# Designing a minibinder against a bacterial DNA-binding protein

Target sequence: MNRAELQKLSRLRAREAKTLLDTGYFCGSYYLMGYAVECALKAVIARRTQRYDFPNKKLAIESHSHDLACLLRAAGLQEKFDLALRGAPELRNHWRQIWQWNGGWRYTLNVSEAQARDFHHACTDRKYGLLSWLKAYW

Starting minibinder: MLSREERLLRFARRFEEALRRFQEALNNGTGDKEEEMEKFVAELEKIMDDLMEEELAELEEEEEEQ

Backbone model:
Amino acid sequence: MNRAELQKLSRLRAREAKTLLDTGYFCGSYYLMGYAVECALKAVIARRTQRYDFPNKKLAIESHSHDLACLLRAAGLQEKFDLALRGAPELRNHWRQIWQWNGGWRYTLNVSEAQARDFHHACTDRKYGLLSWLKAYW
Amino acid sequence: MLSREERLLRFARRFEEALRRFQEALNNGTGDKEEEMEKFVAELEKIMDDLMEEELAELEEEEEEQ
């Protein structure tokens, strides 16, 4: 999947997450919202490479991860992200909610409406959402 | 032929059913938790593949209409 397709998929997953949130499917909303962020990070990674091919083994391994922190490192955004976190308490609060999505947490049963809504906001907030921040680089 | 929204809601129901089975297996099991995770991930991949297959055609149509 190329950069343009990943950007498009990211937008689709975010819209789907909103729909599920609004119709009471909070676990599905939570999963798809994080997937939208994952796709955005993969689009940034695709931008960095000459093609679909990853230029080294470490980048290839990290790019197959569902760990958002790992993907941020693979995207080359770690220093920029650290600086952004220091400058924006709101982004820090959002990241605190988002970083747990990796591993088994994206499969969490019993996601409440409040949790799903807060997570969606943390990703999509126009000013301090993580997905909004990533769109500057994808 | 299901609408985009109907397919999404079908995904959501399948996703919740798979999560419920996985949680039950973990809560009740003396079994291998890693094996149960692998079975759940495989089921989720199937559910996601089904959704993506239908969406991919729609994404391609949107690009061609531009």
């Amino acid at each position: 999947m190329n950069r343009a397709e990943l950007q498009k998929l990211s937008r689709l997953r975010a819209r789907e997450a909103k729909t599920l949130l609004d119709t009471g499917y909070f676990c599905g909303s939570y999963y798809l919202m994080g997937y939208a962020v994952e796709c955005a990070l993969k689009a940034v990674i695709a931008r960095r490479t000459q093609r679909y091919d990853f230029p080294n083994k470490k980048l290839a391994i990290e790019s197959h991860s569902h760990d958002l922190a790992c993907l941020l490192r693979a995207a080359g955004l770690q220093e920029k992200f650290d600086l952004a976190l220091r400058g924006a308490p709101e982004l820090r609060n959002h990241w605190r909610q988002i970083w747990q999505w990796n591993g088994g947490w994206r499969y969490t049963l019993n996601v409440s409406e409040a949790q799903a809504r807060d997570f969606h906001h943390a990703c999509t907030d126009r000013k301090y959402g993580l997905l909004s921040w990533l769109k500057a680089y994808w | 032929m299901l609408s985009r929204e109907e397919r999404l809601l079908r995904f959501a129901r399948r996703f919740e059913e798979a999560l419920r089975r996985f949680q039950e297996a973990l809560n009740n099991g003396t079994g291998d938790k890693e094996e149960e995770m692998e079975k759940f991930v495989a089921e989720l991949e199937k559910i996601m593949d089904d959704l993506m297959e239908e969406e991919l055609a729609e994404l391609e149509e949107e690009e061609e209409e531009q």

All structures and binding effects described here come from computation, not from measurement.

## 1. Leu19Trp and Leu44Met

The binder's Leu19 rests against target Cys27 and Leu109, and its Leu44 against target Tyr31. What happens when they become tryptophan and methionine?

The variant ranks level with the starting design, which remains the baseline. Trp19 adds contacts with target Thr108 and Val111 and a hydrogen bond to the Thr108 backbone, while Met44 reaches target Trp105. Extra contacts alone evidently need not improve a design.

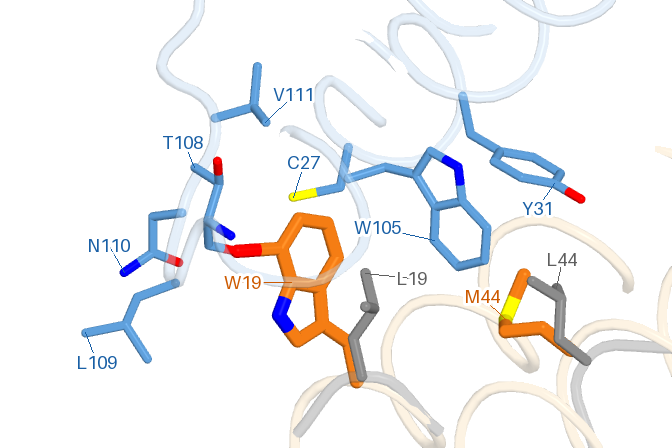
Leu19Trp and Leu44Met near target Cys27, Tyr31, Trp105 and Leu109, with old side chains in gray, new ones in orange and target residues in blue. Each close-up shows one of several predicted models, with close polar atoms joined by dashes; a bond that most other predictions lack is treated as absent in the text.

## 2. Gln23Glu

Binder Gln23 lies against target Leu109. Does it matter if its amide becomes an acid?

The mutation is predicted to be harmless but brings no gain, so the baseline stands. Glu23 keeps the same contact, probably because the two side chains are so alike in shape.

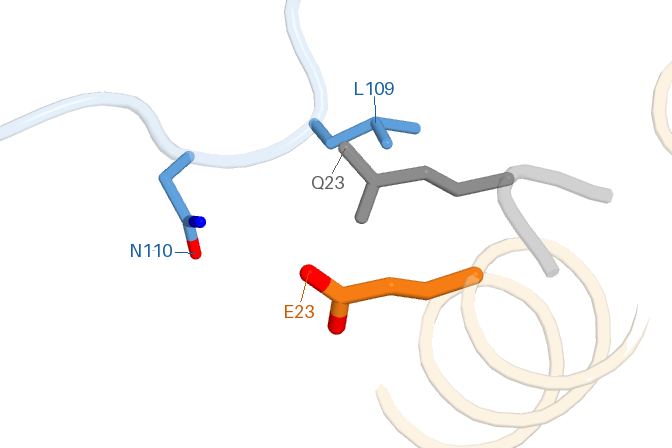
Gln23Glu beside target Leu109 and Asn110.

## 3. Glu63Asp

Near the binder's C-terminus, Glu63 only grazes target Lys8. What does a shorter acid do here?

The ranking hardly moves, and Glu63 stays. Asp63 does form a salt bridge with Lys8, but a charge pair at the edge of an interface competes with water and may be worth little.

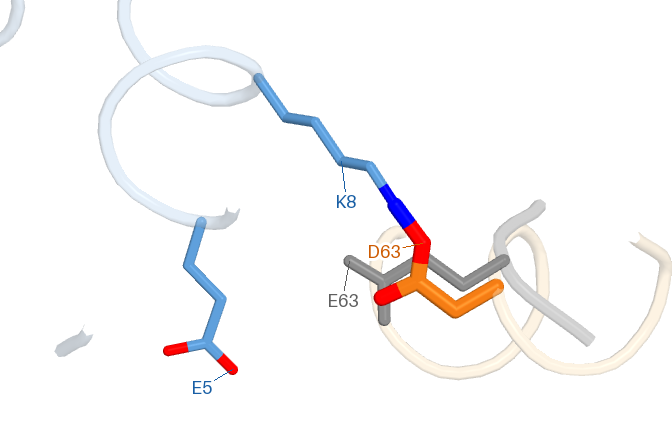
Glu63Asp with target Glu5 and Lys8.

## 4. Phe11Trp, Phe15Ser and Leu59Tyr

Binder Phe11 touches target Leu20 and Leu32, and binder Phe15 covers target Cys27, Gly28 and Tyr31. Leu59 has no lasting partner on the target. How does the binder fare with tryptophan, serine and tyrosine in their respective places?

It ranks far lower and is dropped. No reliable bound arrangement emerges, so the new contacts are unknown. Losing the ring at 15 or crowding position 11 could disrupt hydrophobic packing, but the effects cannot be separated.

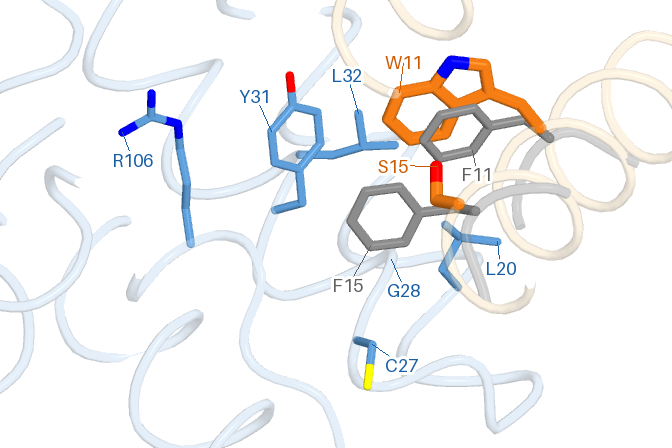
Phe11Trp and Phe15Ser, laid onto the baseline's pose, near target Leu20, Cys27, Gly28, Tyr31 and Leu32.

## 5. Leu9Ser and Leu51Gln

On the binder, Leu9 leans on target Tyr25, while Leu51 just brushes target Arg13. What follows when both turn polar?

A much weaker binder is expected, and the baseline is kept. Ser9 has no stable contact, Gln51 only skims target Arg13 and Glu16, and binder Glu55 loses its salt bridge to that arginine. Lost packing on Tyr25 or the broken charge pair could be responsible.

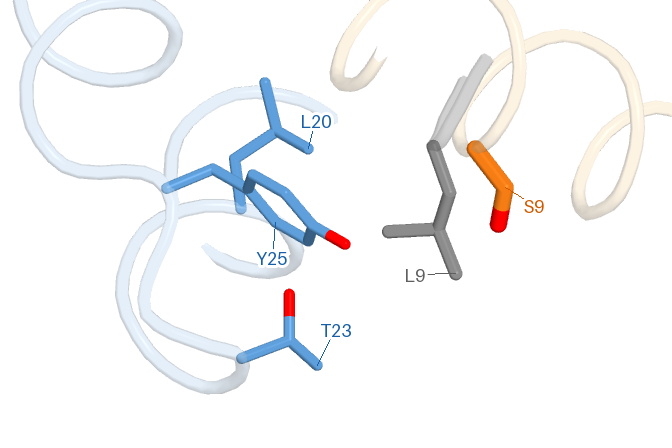
Leu9Ser near target Leu20, Thr23 and Tyr25.

## 6. Ala12Asp and Val41Ile

Binder Ala12 sits against target Leu20 and Tyr25, and binder Val41 makes glancing contact with target Tyr107. How do aspartate at 12 and isoleucine at 41 compare?

The pair is predicted to be very harmful and is discarded. The model cannot place this variant with confidence. Aspartate is the likelier culprit, since burying a charge against hydrophobic side chains is costly, though it is not tested alone.

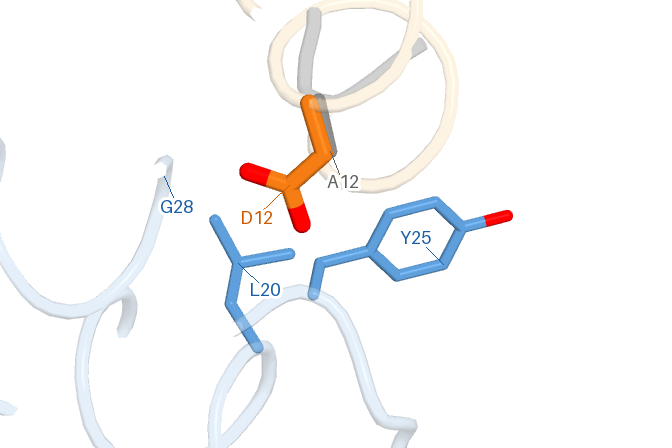
Ala12Asp, laid onto the baseline's pose, near target Leu20, Tyr25 and Gly28.

## 7. Leu44Phe and Met48Asp

Binder Leu44 and Met48 both touch target Tyr31, and Met48 also meets target Tyr35. What if the first becomes aromatic and the second acidic?

Expected affinity is about the same, and neither mutation is kept. Phe44 spans target Tyr31 and Trp105, while Asp48 gives up Tyr35 but hydrogen-bonds to Tyr31. Tyrosine offers a hydroxyl as well as a ring, which may explain why an acid is tolerated here.

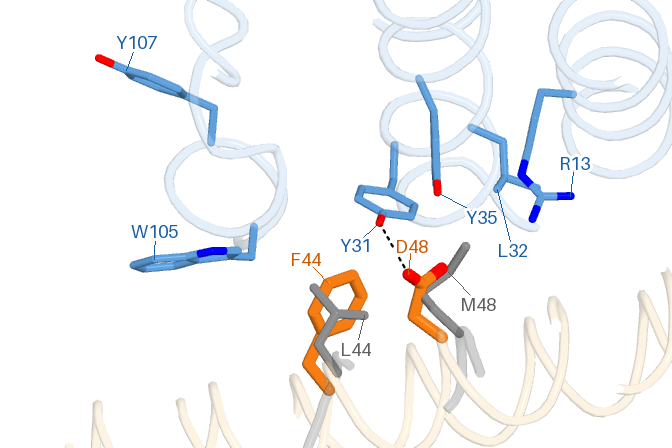
Leu44Phe and Met48Asp near target Tyr31, Tyr35 and Trp105.

## 8. Leu8Phe

The binder's Leu8 nestles among target Glu16, Thr19 and Leu20. What does phenylalanine do in this spot?

This single mutation ranks far worse, so leucine stays. Phe8 keeps those partners and adds target Leu32, but binder Phe11 and Ala12 lose target Leu20, and binder Leu9 loses target Tyr25. The ring seems to shift the helix out of its fit, at a cost that new contacts farther along do not repay.

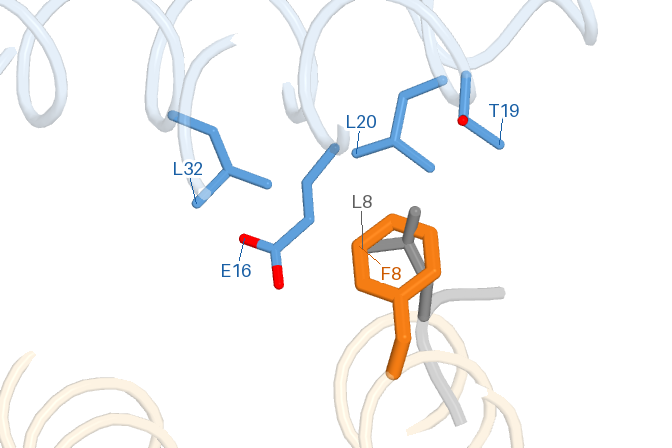
Leu8Phe among target Glu16, Thr19, Leu20 and Leu32.

## 9. Leu19Gln, Met48Leu and Glu55Thr

Binder Leu19 contacts target Cys27 and Leu109, and Met48 contacts target Tyr31 and Tyr35. Binder Glu55 touches target Leu12 and forms a salt bridge with target Arg13, close to the like charge of target Glu16. What is the net effect of glutamine, leucine and threonine at these sites?

Together they are predicted to be harmless, with no advantage over the baseline, which stays. Gln19 trades Leu109 for a hydrogen bond to the target's Thr108 backbone, Leu48 holds both tyrosines, and Thr55 hydrogen-bonds to Arg13. The replacement interactions may roughly balance those lost.

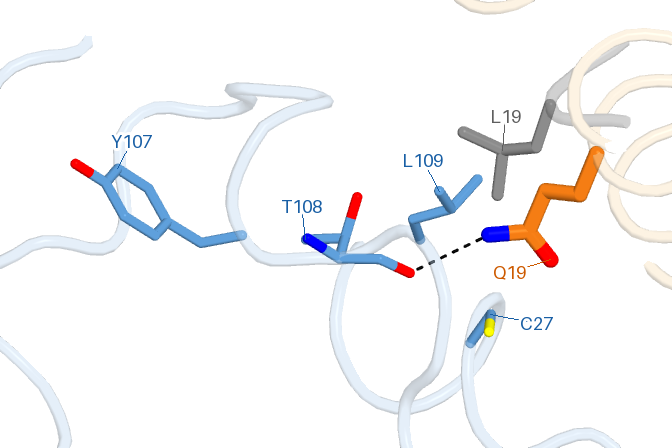
Leu19Gln near target Cys27, Thr108 and Leu109.

## 10. Leu19Phe, Val41Trp and Met48Asp

Binder Leu19 again starts on target Cys27 and Leu109, Val41 at the fringe of target Tyr107, and Met48 on target Tyr31 and Tyr35. How do two new aromatic side chains and an acid fare?

The variant ranks lower and is set aside. Phe19 and Trp41 both reach target Trp105, while Asp48 forms a salt bridge with target Arg13 and a hydrogen bond with Tyr35. These contacts do not explain the decline. Since Asp48 was tolerated earlier, suspicion leans toward the added rings.

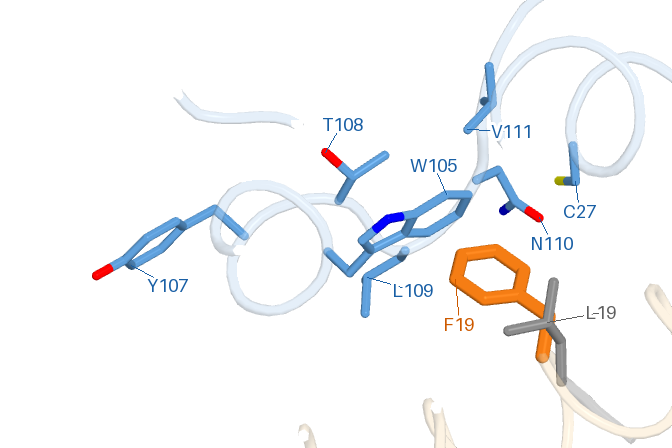
Leu19Phe near target Cys27, Trp105, Leu109 and Asn110.

## 11. Gln23Arg, Leu44Lys and Leu59Phe

Binder Gln23 touches target Leu109, Leu44 touches target Tyr31, and Leu59 has no consistent contact. What comes of arginine, lysine and phenylalanine, respectively?

The combination is expected to enhance affinity and becomes the new baseline. Arg23 and Lys44 keep the old contacts while hydrogen-bonding to the target backbone at Leu109 and Gly103, respectively. Phe59 settles against target Lys8 and Leu12. Long basic side chains can pack with their stems and donate hydrogen bonds with their tips, which may help, but no one mutation can be credited.

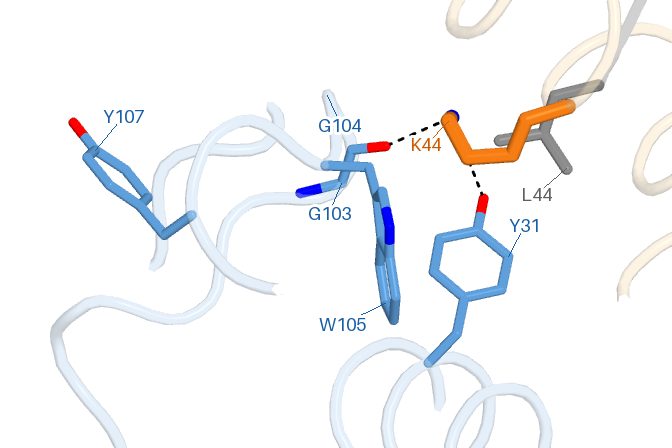
Leu44Lys near target Tyr31, Gly103 and Trp105.

## 12. Glu55Asp

Binder Glu55 lies on target Leu12, paired with target Arg13 and near target Glu16. Does removing one methylene group make a difference?

The variant ranks higher, and Asp55 is carried forward. It keeps the salt bridge and adds target Leu9, though Glu16 is still close. Binder Met48 and Leu51 now pack against Arg13, and binder Leu56 against target Glu5, suggesting that the shorter acid lets the second helix sit more snugly.

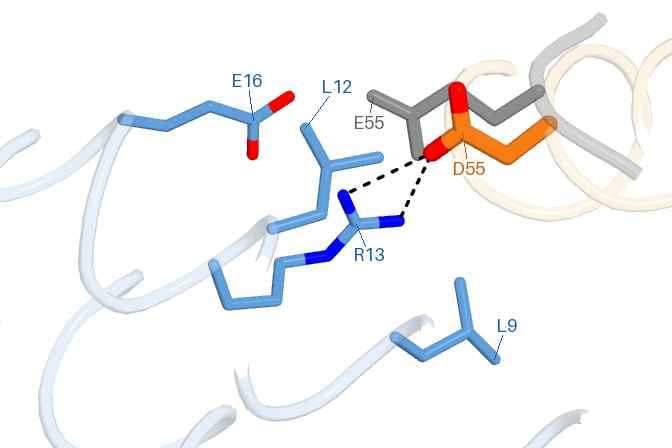
Glu55Asp among target Leu9, Leu12, Arg13 and Glu16.

## 13. Leu19Phe, Met48Phe and Asp55Glu

Binder Leu19 meets target Cys27 and Leu109, and Met48 now touches target Arg13, Tyr31, Leu32 and Tyr35. Asp55 contacts target Leu9, Leu12 and Arg13. What happens with phenylalanine at 19 and 48 and glutamate back at 55?

The set is predicted to be harmful and is not adopted. Both rings keep their predecessors' partners, but Glu55 loses target Leu9, and binder Leu51 and Leu56 lose the contacts they had just gained. Undoing Glu55Asp may be explanation enough, although the rings could contribute.

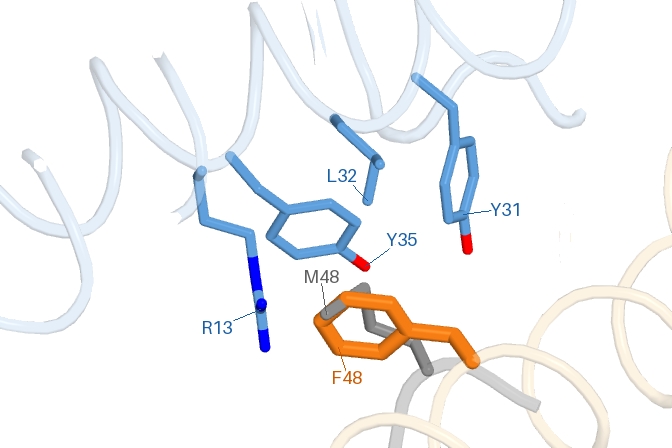
Met48Phe with target Arg13, Tyr31, Leu32 and Tyr35.

## 14. Phe22Tyr

In the baseline, binder Phe22 packs against target Trp105 and Leu109. What does an added hydroxyl change?

The two designs rank about equally, so Phe22 remains. Tyr22 retains Leu109 but not Trp105, which suggests that the latter contact is dispensable at this position.

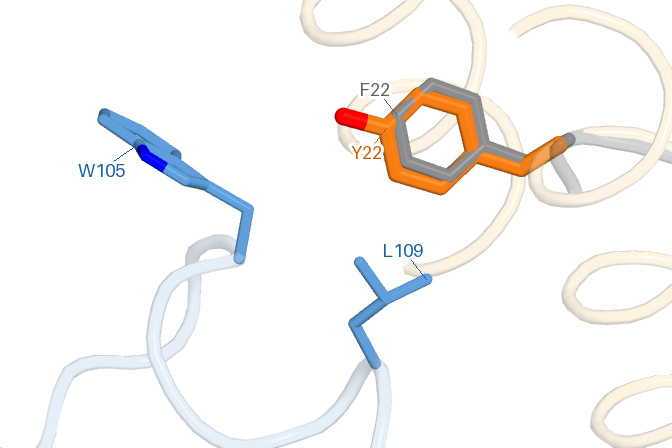
Phe22Tyr beside target Trp105 and Leu109.

## 15. Arg23Lys, Lys33His and Phe59Ile

Binder Arg23 hydrogen-bonds to the backbone of target Leu109, Lys33 has no regular target contact, and Phe59 now rests on target Lys8 and Leu9. How do lysine, histidine and isoleucine serve in their places?

They are expected to reduce affinity, and the baseline holds. Lys23 and Ile59 preserve the old contacts, and His33 gains none. However, binder Leu56 loses target Glu5, and binder Glu60 comes near that same acid. Looser packing and charge repulsion at this end are plausible causes.

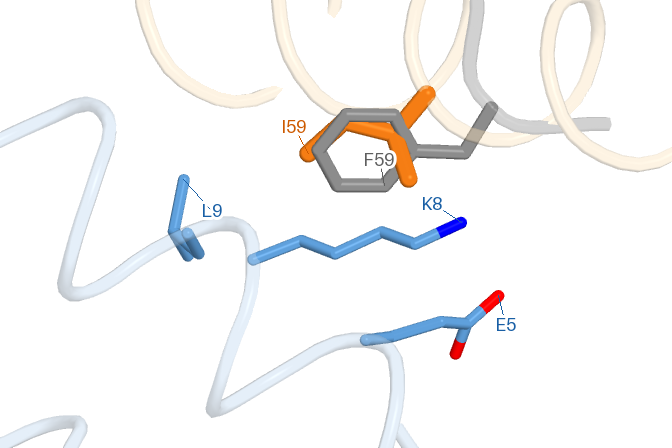
Phe59Ile near target Glu5, Lys8 and Leu9.

## 16. Phe15Ser and Phe59Lys

Binder Phe15 covers target Cys27, Gly28, Tyr31 and Thr108, while Phe59 lies on target Lys8 and Leu9. What if they become serine and lysine?

The variant ranks far below the baseline and is rejected. Ser15 reaches only Tyr31. Lys59 swaps its packing for a salt bridge with target Glu5, and binder Leu56 loses target Met1 and Glu5. Both variants containing Ser15 fare very poorly, hinting that the ring matters, though neither isolates it.

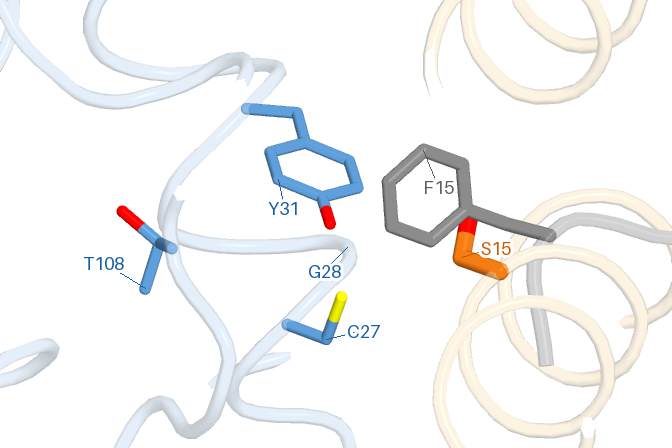
Phe15Ser near target Cys27, Gly28, Tyr31 and Thr108.

## 17. Leu26Met, Met48Lys and Phe59Asp

Binder Leu26 is marginally in touch with target Leu109. Met48 contacts target Arg13, Tyr31, Leu32 and Tyr35, and Phe59 contacts target Lys8 and Leu9. Where do methionine at 26, lysine at 48 and aspartate at 59 leave the design?

It is expected to be a far weaker binder, and none of these is retained. Met26 has no steady partner. Lys48 hydrogen-bonds to Tyr35 but loses Leu32 and the similarly charged Arg13. Asp59 forms a salt bridge with Lys8, while binder Leu56 again loses its contacts. The new polar interactions apparently cannot make up for the lost packing.

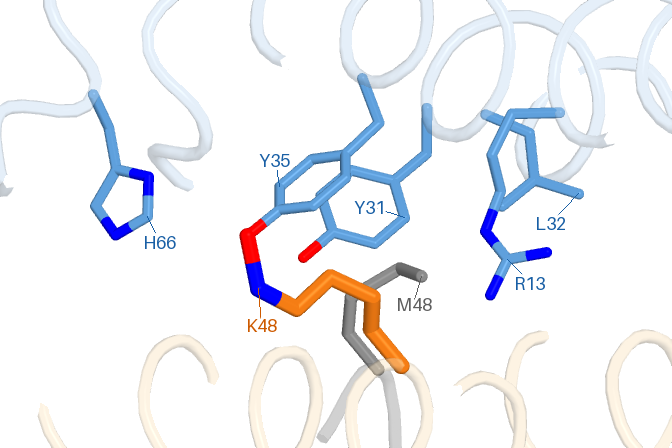
Met48Lys near target Arg13, Tyr31, Leu32 and Tyr35.

## 18. Ala12Leu and Leu51His

Binder Ala12 sits against target Leu20 and Tyr25, and binder Leu51 against target Arg13. What do leucine at 12 and histidine at 51 bring?

The pair ranks better and is kept. Binder Leu12 meets the same partners with a larger hydrophobic surface, while His51 hydrogen-bonds to target Arg13 and Glu16. Either could supply the gain, which comes even though binder Phe11 loses target Leu20 and Met48 loses target Leu32.

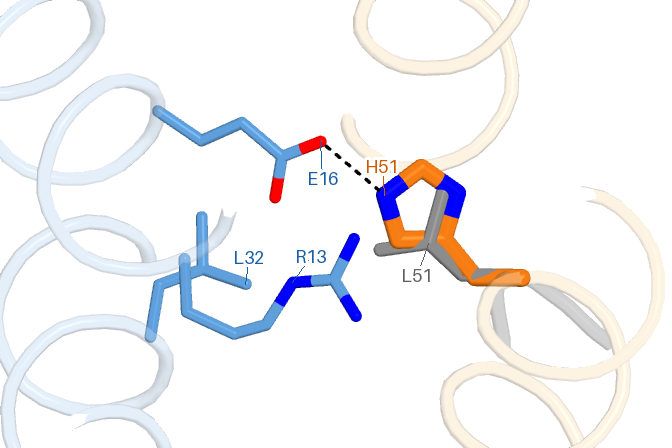
Leu51His with target Arg13, Glu16 and Leu32.

## The final design and what the target wants

This last variant is the best overall and ranks far higher than the start, with a confidently predicted interface. It carries Ala12Leu, Gln23Arg, Leu44Lys, Leu51His, Glu55Asp and Leu59Phe.

Final sequence: MLSREERLLRFLRRFEEALRRFREALNNGTGDKEEEMEKFVAEKEKIMDDHMEEDLAEFEEEEEEQ

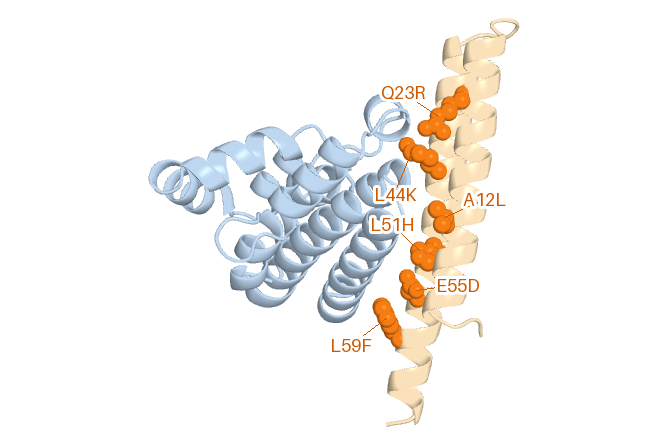
The final complex, with the target in pale blue, the binder in pale orange and side chains that differ from the start as orange spheres.

On the binder's first helix, the predictions favor well-fitted hydrophobic side chains: Leu8, Phe11 and Leu12 over the target patch of Leu20, Tyr25 and Leu32, and Phe15 over target Cys27, Gly28 and Tyr31. Near the target's Gly103 to Leu109 stretch, they favor binder Arg23 and Lys44, which combine packing with hydrogen bonds to the backbone.

Along the second helix, they favor Met48 against the target's tyrosines, His51 by target Arg13 and Glu16, a short acid at 55 paired with that arginine, and Phe59 against the target's first helix. Of the six mutations, only Glu55Asp shows its benefit alone.

The clearest thing to avoid is phenylalanine at binder position 8. Serine at 9 or 15, aspartate at 12 and a charge at 59 also look unfavorable, although each appears only alongside other mutations. Overall, the predictions favor keeping the hydrophobic fit intact and adding polar bonds around it.